The target is the probable chemoreceptor glutamine deamidase CheD from a Candidatus Fermentithermobacillaceae bacterium. Its binding site is formed mostly by loops, with some helical residues, and faces the third and fourth helices of a 71-residue minibinder.

Target sequence: MGVADMKTAHDPRVSIVTHSLGSCVAVAVCDPVFSVGGILHFQLPSSEQNEEKAARNPFMFADTGIPLLMARVCSEGGCKERLRVKLVGGANIMDKQGFFNIGKRNYTEARKILWRLGYSITAEDVGGESWRTIELRVGSGRLMVKNNVREYTI

Starting binder: QRRFAEIFGSREEAVAQIRRVIDELKELRPELRSDGYTYLELVESGELTADKAKRAYDFFLEQLRKARAAQ

Computed backbone of the complex, before any changes:
């Protein structure tokens, strides 16, 4: 799956992969009992200055995309209380030049939205200076993370 | 803060110049694709000042030059 996109699956044999997590953040969610999960790969924290683009693609933004991901996983049979939620990304690839700190804004906003919706985050791999790729195994909720140095599971 | 007219000619020209760099760069450096289009969106939406748009442009242009040299 790509950037500004959301995918769900209800099949324990399936993996969902997304690449190029620089300042972008991925929200990975799984109900490991029912084997339903999904990934949202969003670019920006708020749709406020991009309402027309949010109407066409709500997955670009944390505030519009995260509620849709969680609702979709629940509509496919996920139990809210069993959902394990993980955040990955939000790196600072241009920090020395004084940019808006998009990575930190992204994962900070994602935390706030998830808290407001009543979800706990069970693992995070956010910030730093490295791009990441992730693979969610839908059956288990295991999340493999790969950067330019290492590959590991959270 | 410098104006878009002084640096790029216009905001629309800044978007066009940055897009051309990103469109090539993403093929040589796929790991930069997401950030390339994210910063392009910030220029287009008006969230970046002209100076910050210039810093973004220079960063991606330098990455493209390095990627071309490695060909």
């Amino acid at each position: 799956m790509g950037v500004a996109d959301m995918k769900t699956a209800h099949d324990p044999r399936v993996s969902i992969v997304t690449h190029s997590l620089g300042s972008c953040v991925a929200v990975a969610v799984c109900d490991p009992v029912f084997s339903v999960g999904g990934i949202l790969h969003f670019q920006l924290p708020s749709s406020e200055q991009n309402e027309e683009k949010a109407a066409r693609n709500p997955f670009m933004f944390a505030d519009t995309g995260i509620p849709l991901l969680m609702a979709r996983v629940c509509s496919e049979g996920g139990c809210k209380e069993r959902l394990r939620v993980k955040l990955v990304g939000g790196a600072n690839i241009m920090d020395k030049q004084g940019f808006f700190n998009i990575g930190k804004r992204n994962y900070t906003e994602a935390r706030k939205i998830l808290w407001r919706l009543g979800y706990s985050i069970t693992a995070e791999d956010v910030g730093g200076e490295s791009w990441r790729t992730i693979e969610l195994r839908v059956g288990s909720g295991r999340l493999m993370v790969k950067n330019n140095v290492r590959e590991y599971t959270i | 803060q410098r104006r878009f007219a002084e640096i790029f000619g216009s905001r629309e020209e800044a978007v066009a110049q940055i897009r051309r760099v990103i469109d090539e760069l993403k093929e040589l450096r796929p790991e930069l694709r997401s950030d390339g289009y994210t910063y392009l969106e910030l220029v287009e939406s008006g969230e970046l000042t002209a100076d910050k748009a210039k810093r973004a442009y220079d960063f991606f242009l330098e990455q493209l030059r390095k990627a071309r040299a490695a060909q």

All structures and outcomes here are computed, and none rests on measurement. Each trial mutates the baseline, the best binder so far, and is compared with it.

## Trial 1

The Glu44 to Asp variant is predicted to keep its affinity. The shorter acid on the third helix still forms a salt bridge with target Lys53, suggesting that either length serves. The baseline retains Glu44.

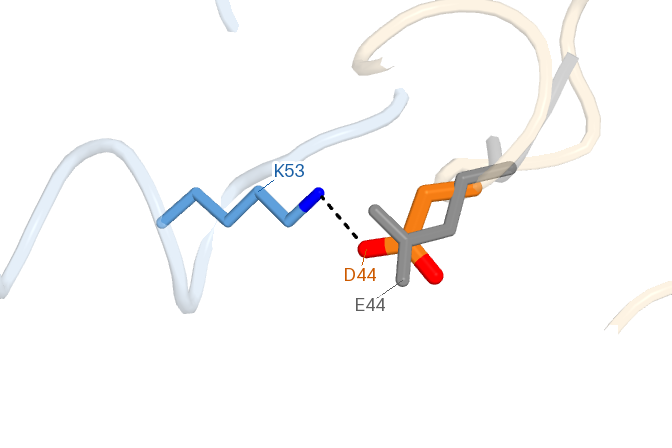
Glu44 to Asp beside Lys53, with the old side chain gray, the new one orange and target residues blue, as in all close-ups. In every panel, a dashed line is a polar contact in that particular model; the discussion ignores those that don't recur across predictions.

## Trial 2

With Asp35 to Leu, Tyr39 to Phe and Lys52 to Glu, predicted affinity is far lower. No reliable complex emerges. Leucine cannot reproduce the hydrogen bonds from Asp35 to target Ser23 and Trp131, a plausible cause, although the mutations are not separated.

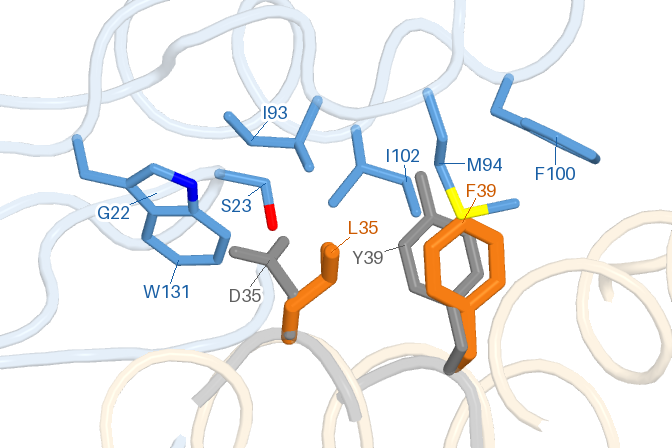
Asp35 to Leu and Tyr39 to Phe near target Ser23, Met94 and Ile102.

## Trial 3

For Glu31 to Leu, Ser45 to Asn and Leu48 to Ile, the computed binding outlook is strongly negative. Asn45 gains a hydrogen bond to target Asn50, and Ile48 still meets target Phe100. However, binder residues 31 and 34 both lose hydrogen bonds to target Ser20, which may contribute.

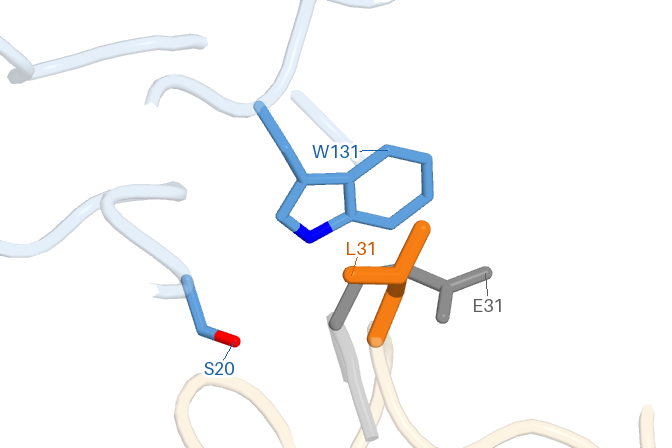
Glu31 to Leu near target Ser20 and Trp131.

## Trial 4

As a result of Asp35 to Tyr, Glu44 to Ser and Arg55 to Gln, much predicted affinity is lost. The binder cannot be placed with confidence. A bulky ring may fit poorly beside target Ser23, and Ser44 lacks the charge to pair with target Lys53.

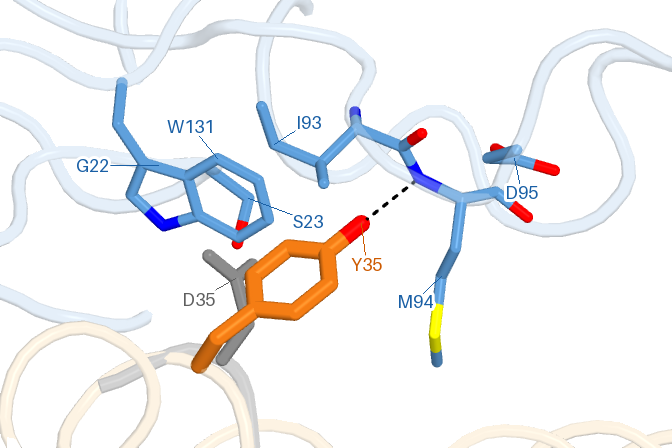
Asp35 to Tyr near target Gly22, Ser23 and Trp131.

## Trial 5

The Thr38 to Ser variant is expected to gain affinity. Removing the methyl group preserves the hydrogen bond to target Gln43 but gives up packing against Gln43 and Leu44. The third helix seems to settle differently: some hydrogen bonds to target Ser20 disappear, while binder Tyr39 bonds to the backbone of target Phe100 and binder Glu41 reaches target Leu44 and Asn50. Ser38 enters the baseline.

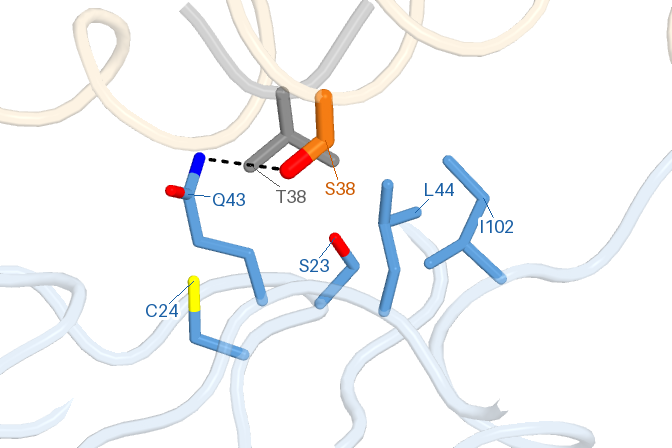
Thr38 to Ser beside target Gln43 and Leu44.

## Trial 6

The binder bearing Glu31 to Asn, Leu32 to Trp and Glu41 to Val is modelled to bind better than the baseline. Asn31 hydrogen-bonds to target Ser20, and the large ring of Trp32 extends contact from target Trp131 to Ile93 and Met94. Val41 gives up the salt bridge with target Lys53 but still rests against it and Leu44. Added hydrophobic burial may outweigh that loss, though individual contributions are unknown. All three are carried forward.

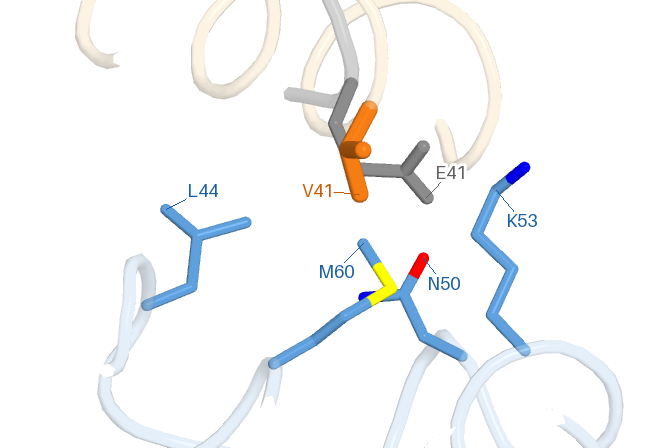
Glu41 to Val near target Leu44, Asn50, Lys53 and Met60.

## Trial 7

The variant with Glu47 to Phe, Leu48 to Phe and Phe60 to Val is predicted to lose much of its affinity. With no dependable binding arrangement, the cause is uncertain. Phe47, in the loop between the interface helices, cannot hydrogen-bond to target Asn50, and Val60 offers target Met94 less surface.

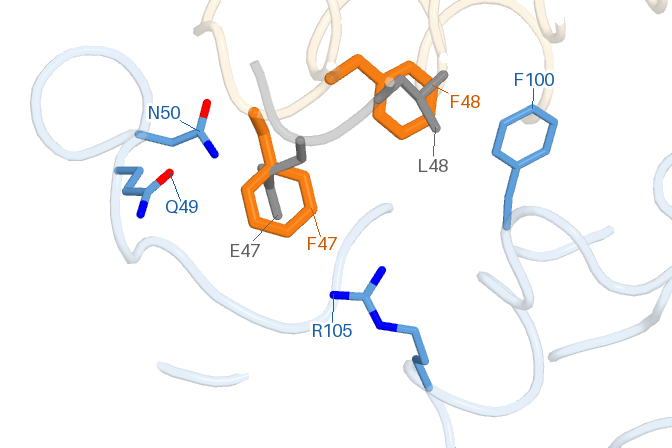
Glu47 to Phe and Leu48 to Phe near target Asn50, Phe100 and Arg105.

## Trial 8

With Asn31 to Val, Ser45 to Asn and Arg55 to Phe, modelled affinity falls far below the baseline's. Asn45 bonds to target Asn50, and Phe55 adds contact with target Phe100. These gains apparently fail to offset lost hydrogen bonds, including those from position 31 to target Ser20 and Trp131.

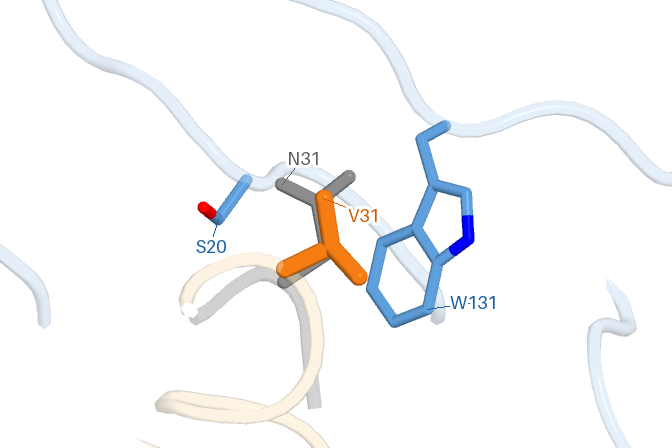
Asn31 to Val near target Ser20 and Trp131.

## Trial 9

For Asn31 to Tyr, Tyr37 to Asp and Glu47 to Met, the predicted outlook is much poorer. Position 37 remains peripheral, but Tyr31 loses the hydrogen bond to target Ser20 and Met47 the one to target Asn50. Binder Ser34 and Ser38 also release target Gln43, suggesting a wider weakening of the polar network.

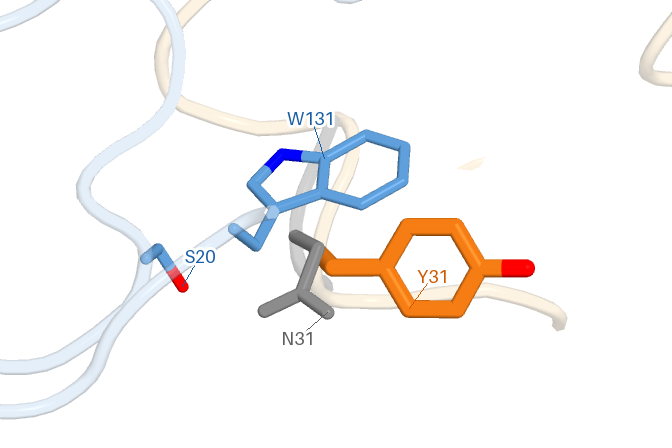
Asn31 to Tyr near target Ser20 and Trp131.

## Trial 10

As a result of Phe59 to Asn, computed affinity drops sharply. This fourth-helix position trades aromatic packing against target Met94 for a hydrogen bond to its backbone. Binder Tyr39 also loses contact with Met94, so poorer burial of the methionine may explain the drop in this setting.

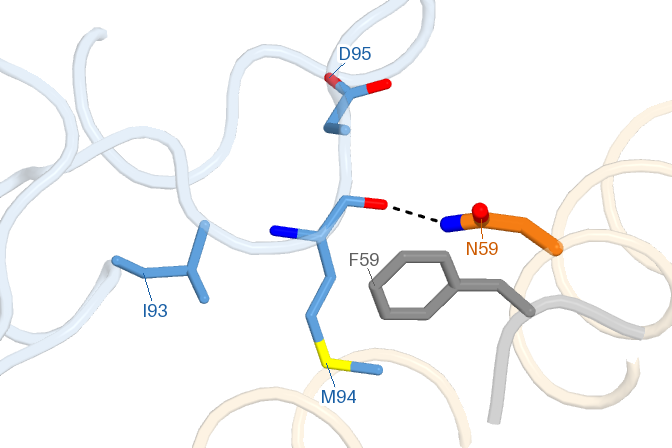
Phe59 to Asn beside target Ile93, Met94 and Asp95.

## Trial 11

The Tyr39 to Glu variant is expected to lose substantial affinity. Tyrosine lies against target Met94 and Ile102 and bonds to the Phe100 backbone, whereas glutamate only packs against Phe100 and Ile102. A charge probably suits this hydrophobic patch poorly, and binder Asn31 also detaches from target Ser20 and Trp131.

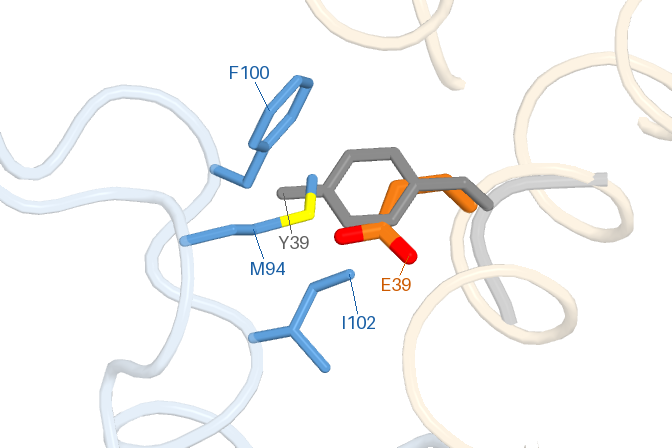
Tyr39 to Glu among target Met94, Phe100 and Ile102.

## Trial 12

The binder bearing Leu42 to Phe, Glu47 to Arg and Phe60 to Leu is predicted to bind far worse. Modelling finds no convincing complex. Phe42 may crowd the space between target Leu44, Phe100 and Ile102, while Arg47 may repel target Arg105.

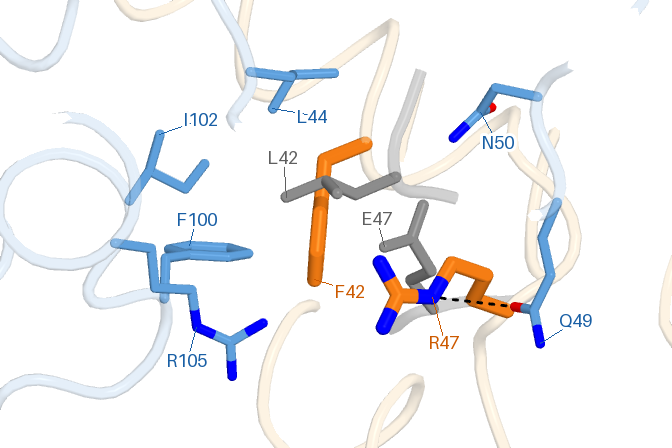
Leu42 to Phe and Glu47 to Arg near target Leu44, Ile102 and Arg105.

## Trial 13

The variant with Leu42 to Glu, Glu47 to Asp and Arg55 to Gln loses much of its computed affinity. Glu42 gains a salt bridge with target Arg105 but places a charge among hydrophobic residues, probably at a cost. The shorter Asp47 no longer holds target Gln49 or Asn50, while Gln55 still touches target Phe99.

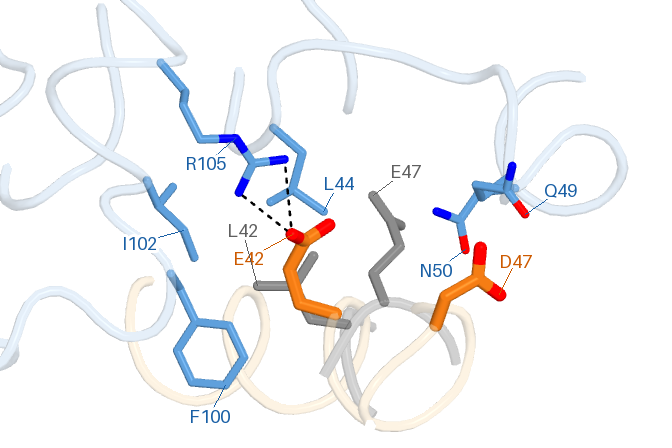
Leu42 to Glu and Glu47 to Asp near target Leu44, Asn50 and Arg105.

## Trial 14

With Ser38 to Phe, Lys52 to Trp and Phe59 to Met, expected affinity is much lower. No trustworthy placement is found. Since serine outperforms threonine at position 38, a phenyl ring may be too large there, and it cannot hydrogen-bond to target Gln43. The other mutations may also contribute.

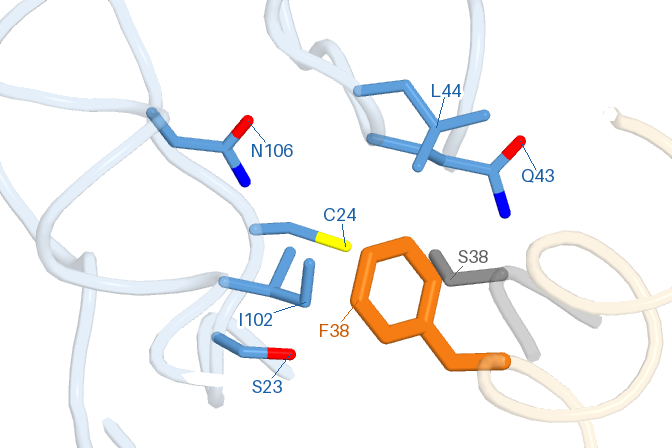
Ser38 to Phe near target Cys24, Gln43 and Leu44.

## Trial 15

For Asp35 to Glu, Arg55 to Ile and Phe59 to Asn, the predicted binding outlook is positive. The longer Glu35 keeps the hydrogen bonds to target Ser23 and adds packing against Ile93 and Trp131. Ile55 covers target Phe100 as well as Phe99, and binder Glu47 pairs with target Arg105. Asn59, strongly unfavorable alone, here packs against target Met94, so its effect apparently depends on its companions or is outweighed by them. All three join the baseline.

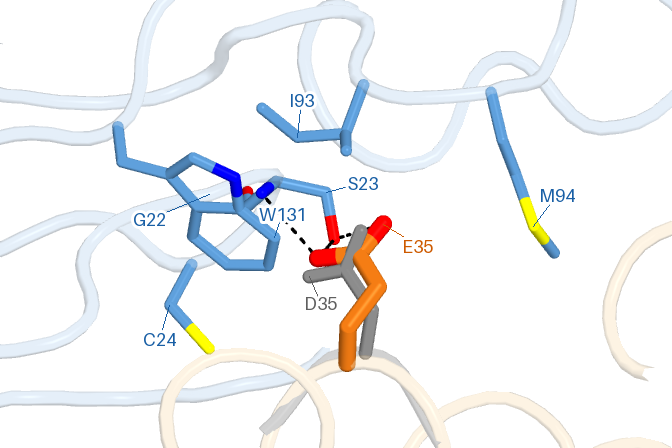
Asp35 to Glu near target Ser23, Ile93 and Trp131.

## Trial 16

With Ser34 to Gln, predicted affinity is neither gained nor lost. Contact with target Val3 persists, while hydrogen bonds to target Ser20 and Gln43 disappear, apparently at little cost. The baseline retains Ser34.

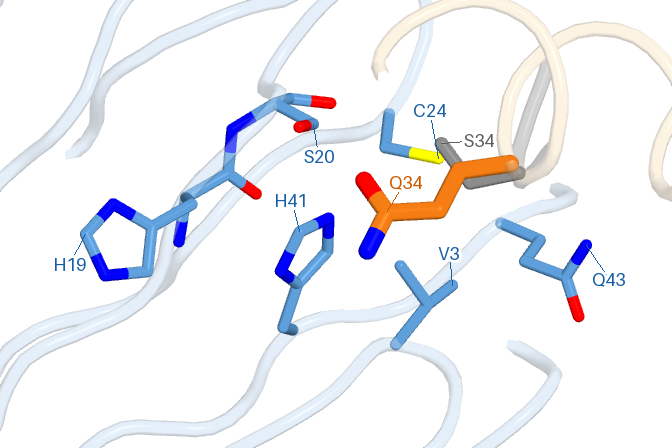
Ser34 to Gln near target Val3, Ser20 and Gln43.

## Trial 17

The Glu35 to Pro variant is expected to lose much of its affinity. The complex no longer forms convincingly in the model. Proline removes the carboxylate that engages target Ser23 and may also distort the third helix.

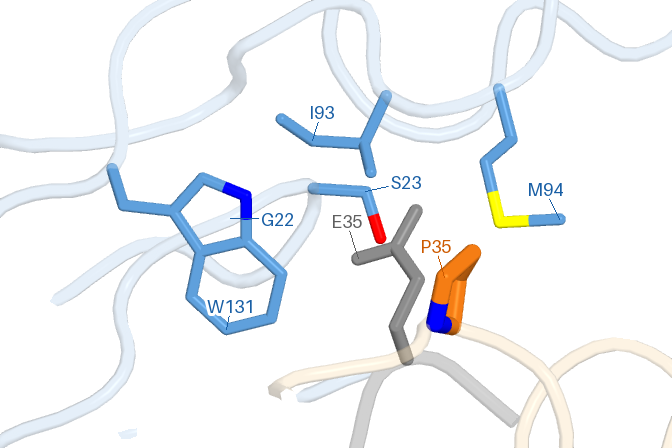
Glu35 to Pro near target Gly22, Ser23 and Trp131.

## Trial 18

The binder bearing Lys52 to Gln is modelled to bind about as well as the baseline. Lysine only grazes target Phe99 and Phe100, and glutamine's firmer contact with Phe100 brings no evident benefit. Lys52 stays.

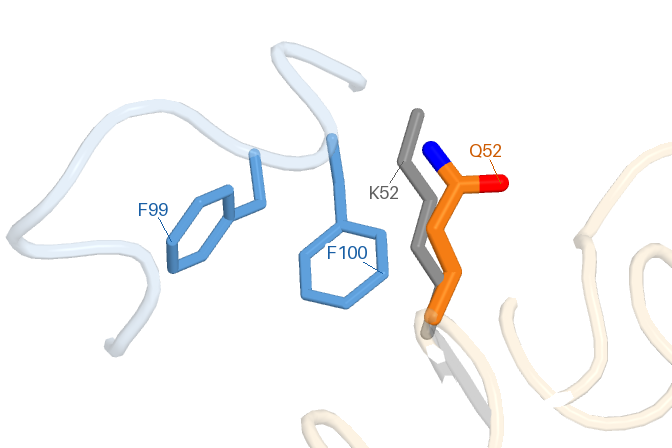
Lys52 to Gln beside target Phe99 and Phe100.

## The resulting design

The best design comes from trial 15 and carries Asn31, Trp32, Glu35, Ser38, Val41, Ile55 and Asn59. It is predicted to bind far better than the starting binder, through a confidently modelled interface.

Final binder: QRRFAEIFGSREEAVAQIRRVIDELKELRPNWRSEGYSYLVLVESGELTADKAKIAYDNFLEQLRKARAAQ

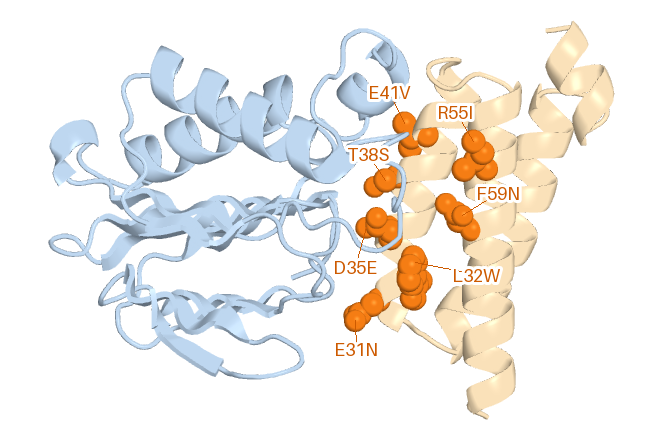
The final complex, with the target pale blue, the binder pale orange and side chains differing from the start as orange spheres.

The predictions favor a third helix with well-placed polar groups: an acid at 35 for target Ser23, a small hydroxyl at 38 for target Gln43, and probably asparagine at 31 for target Ser20. Beside these, hydrophobic side chains appear to suit the target's Ile93, Met94, Phe99, Phe100 and Ile102, covered by binder Trp32, Tyr39, Leu42, Leu48, Ile55 and Phe60. At the edge, either acid at 44 pairs with target Lys53, and glutamate at 47 reaches target Asn50 and Arg105. Positions 34 and 52 tolerate glutamine.

The clearest changes to avoid are proline at 35, glutamate at 39, and asparagine at 59 without the accompanying mutations. Evidence from combined mutations also argues, less firmly, against hydrophobic residues at 31 or 35, bulk at 38, and replacing Leu42 or Glu47.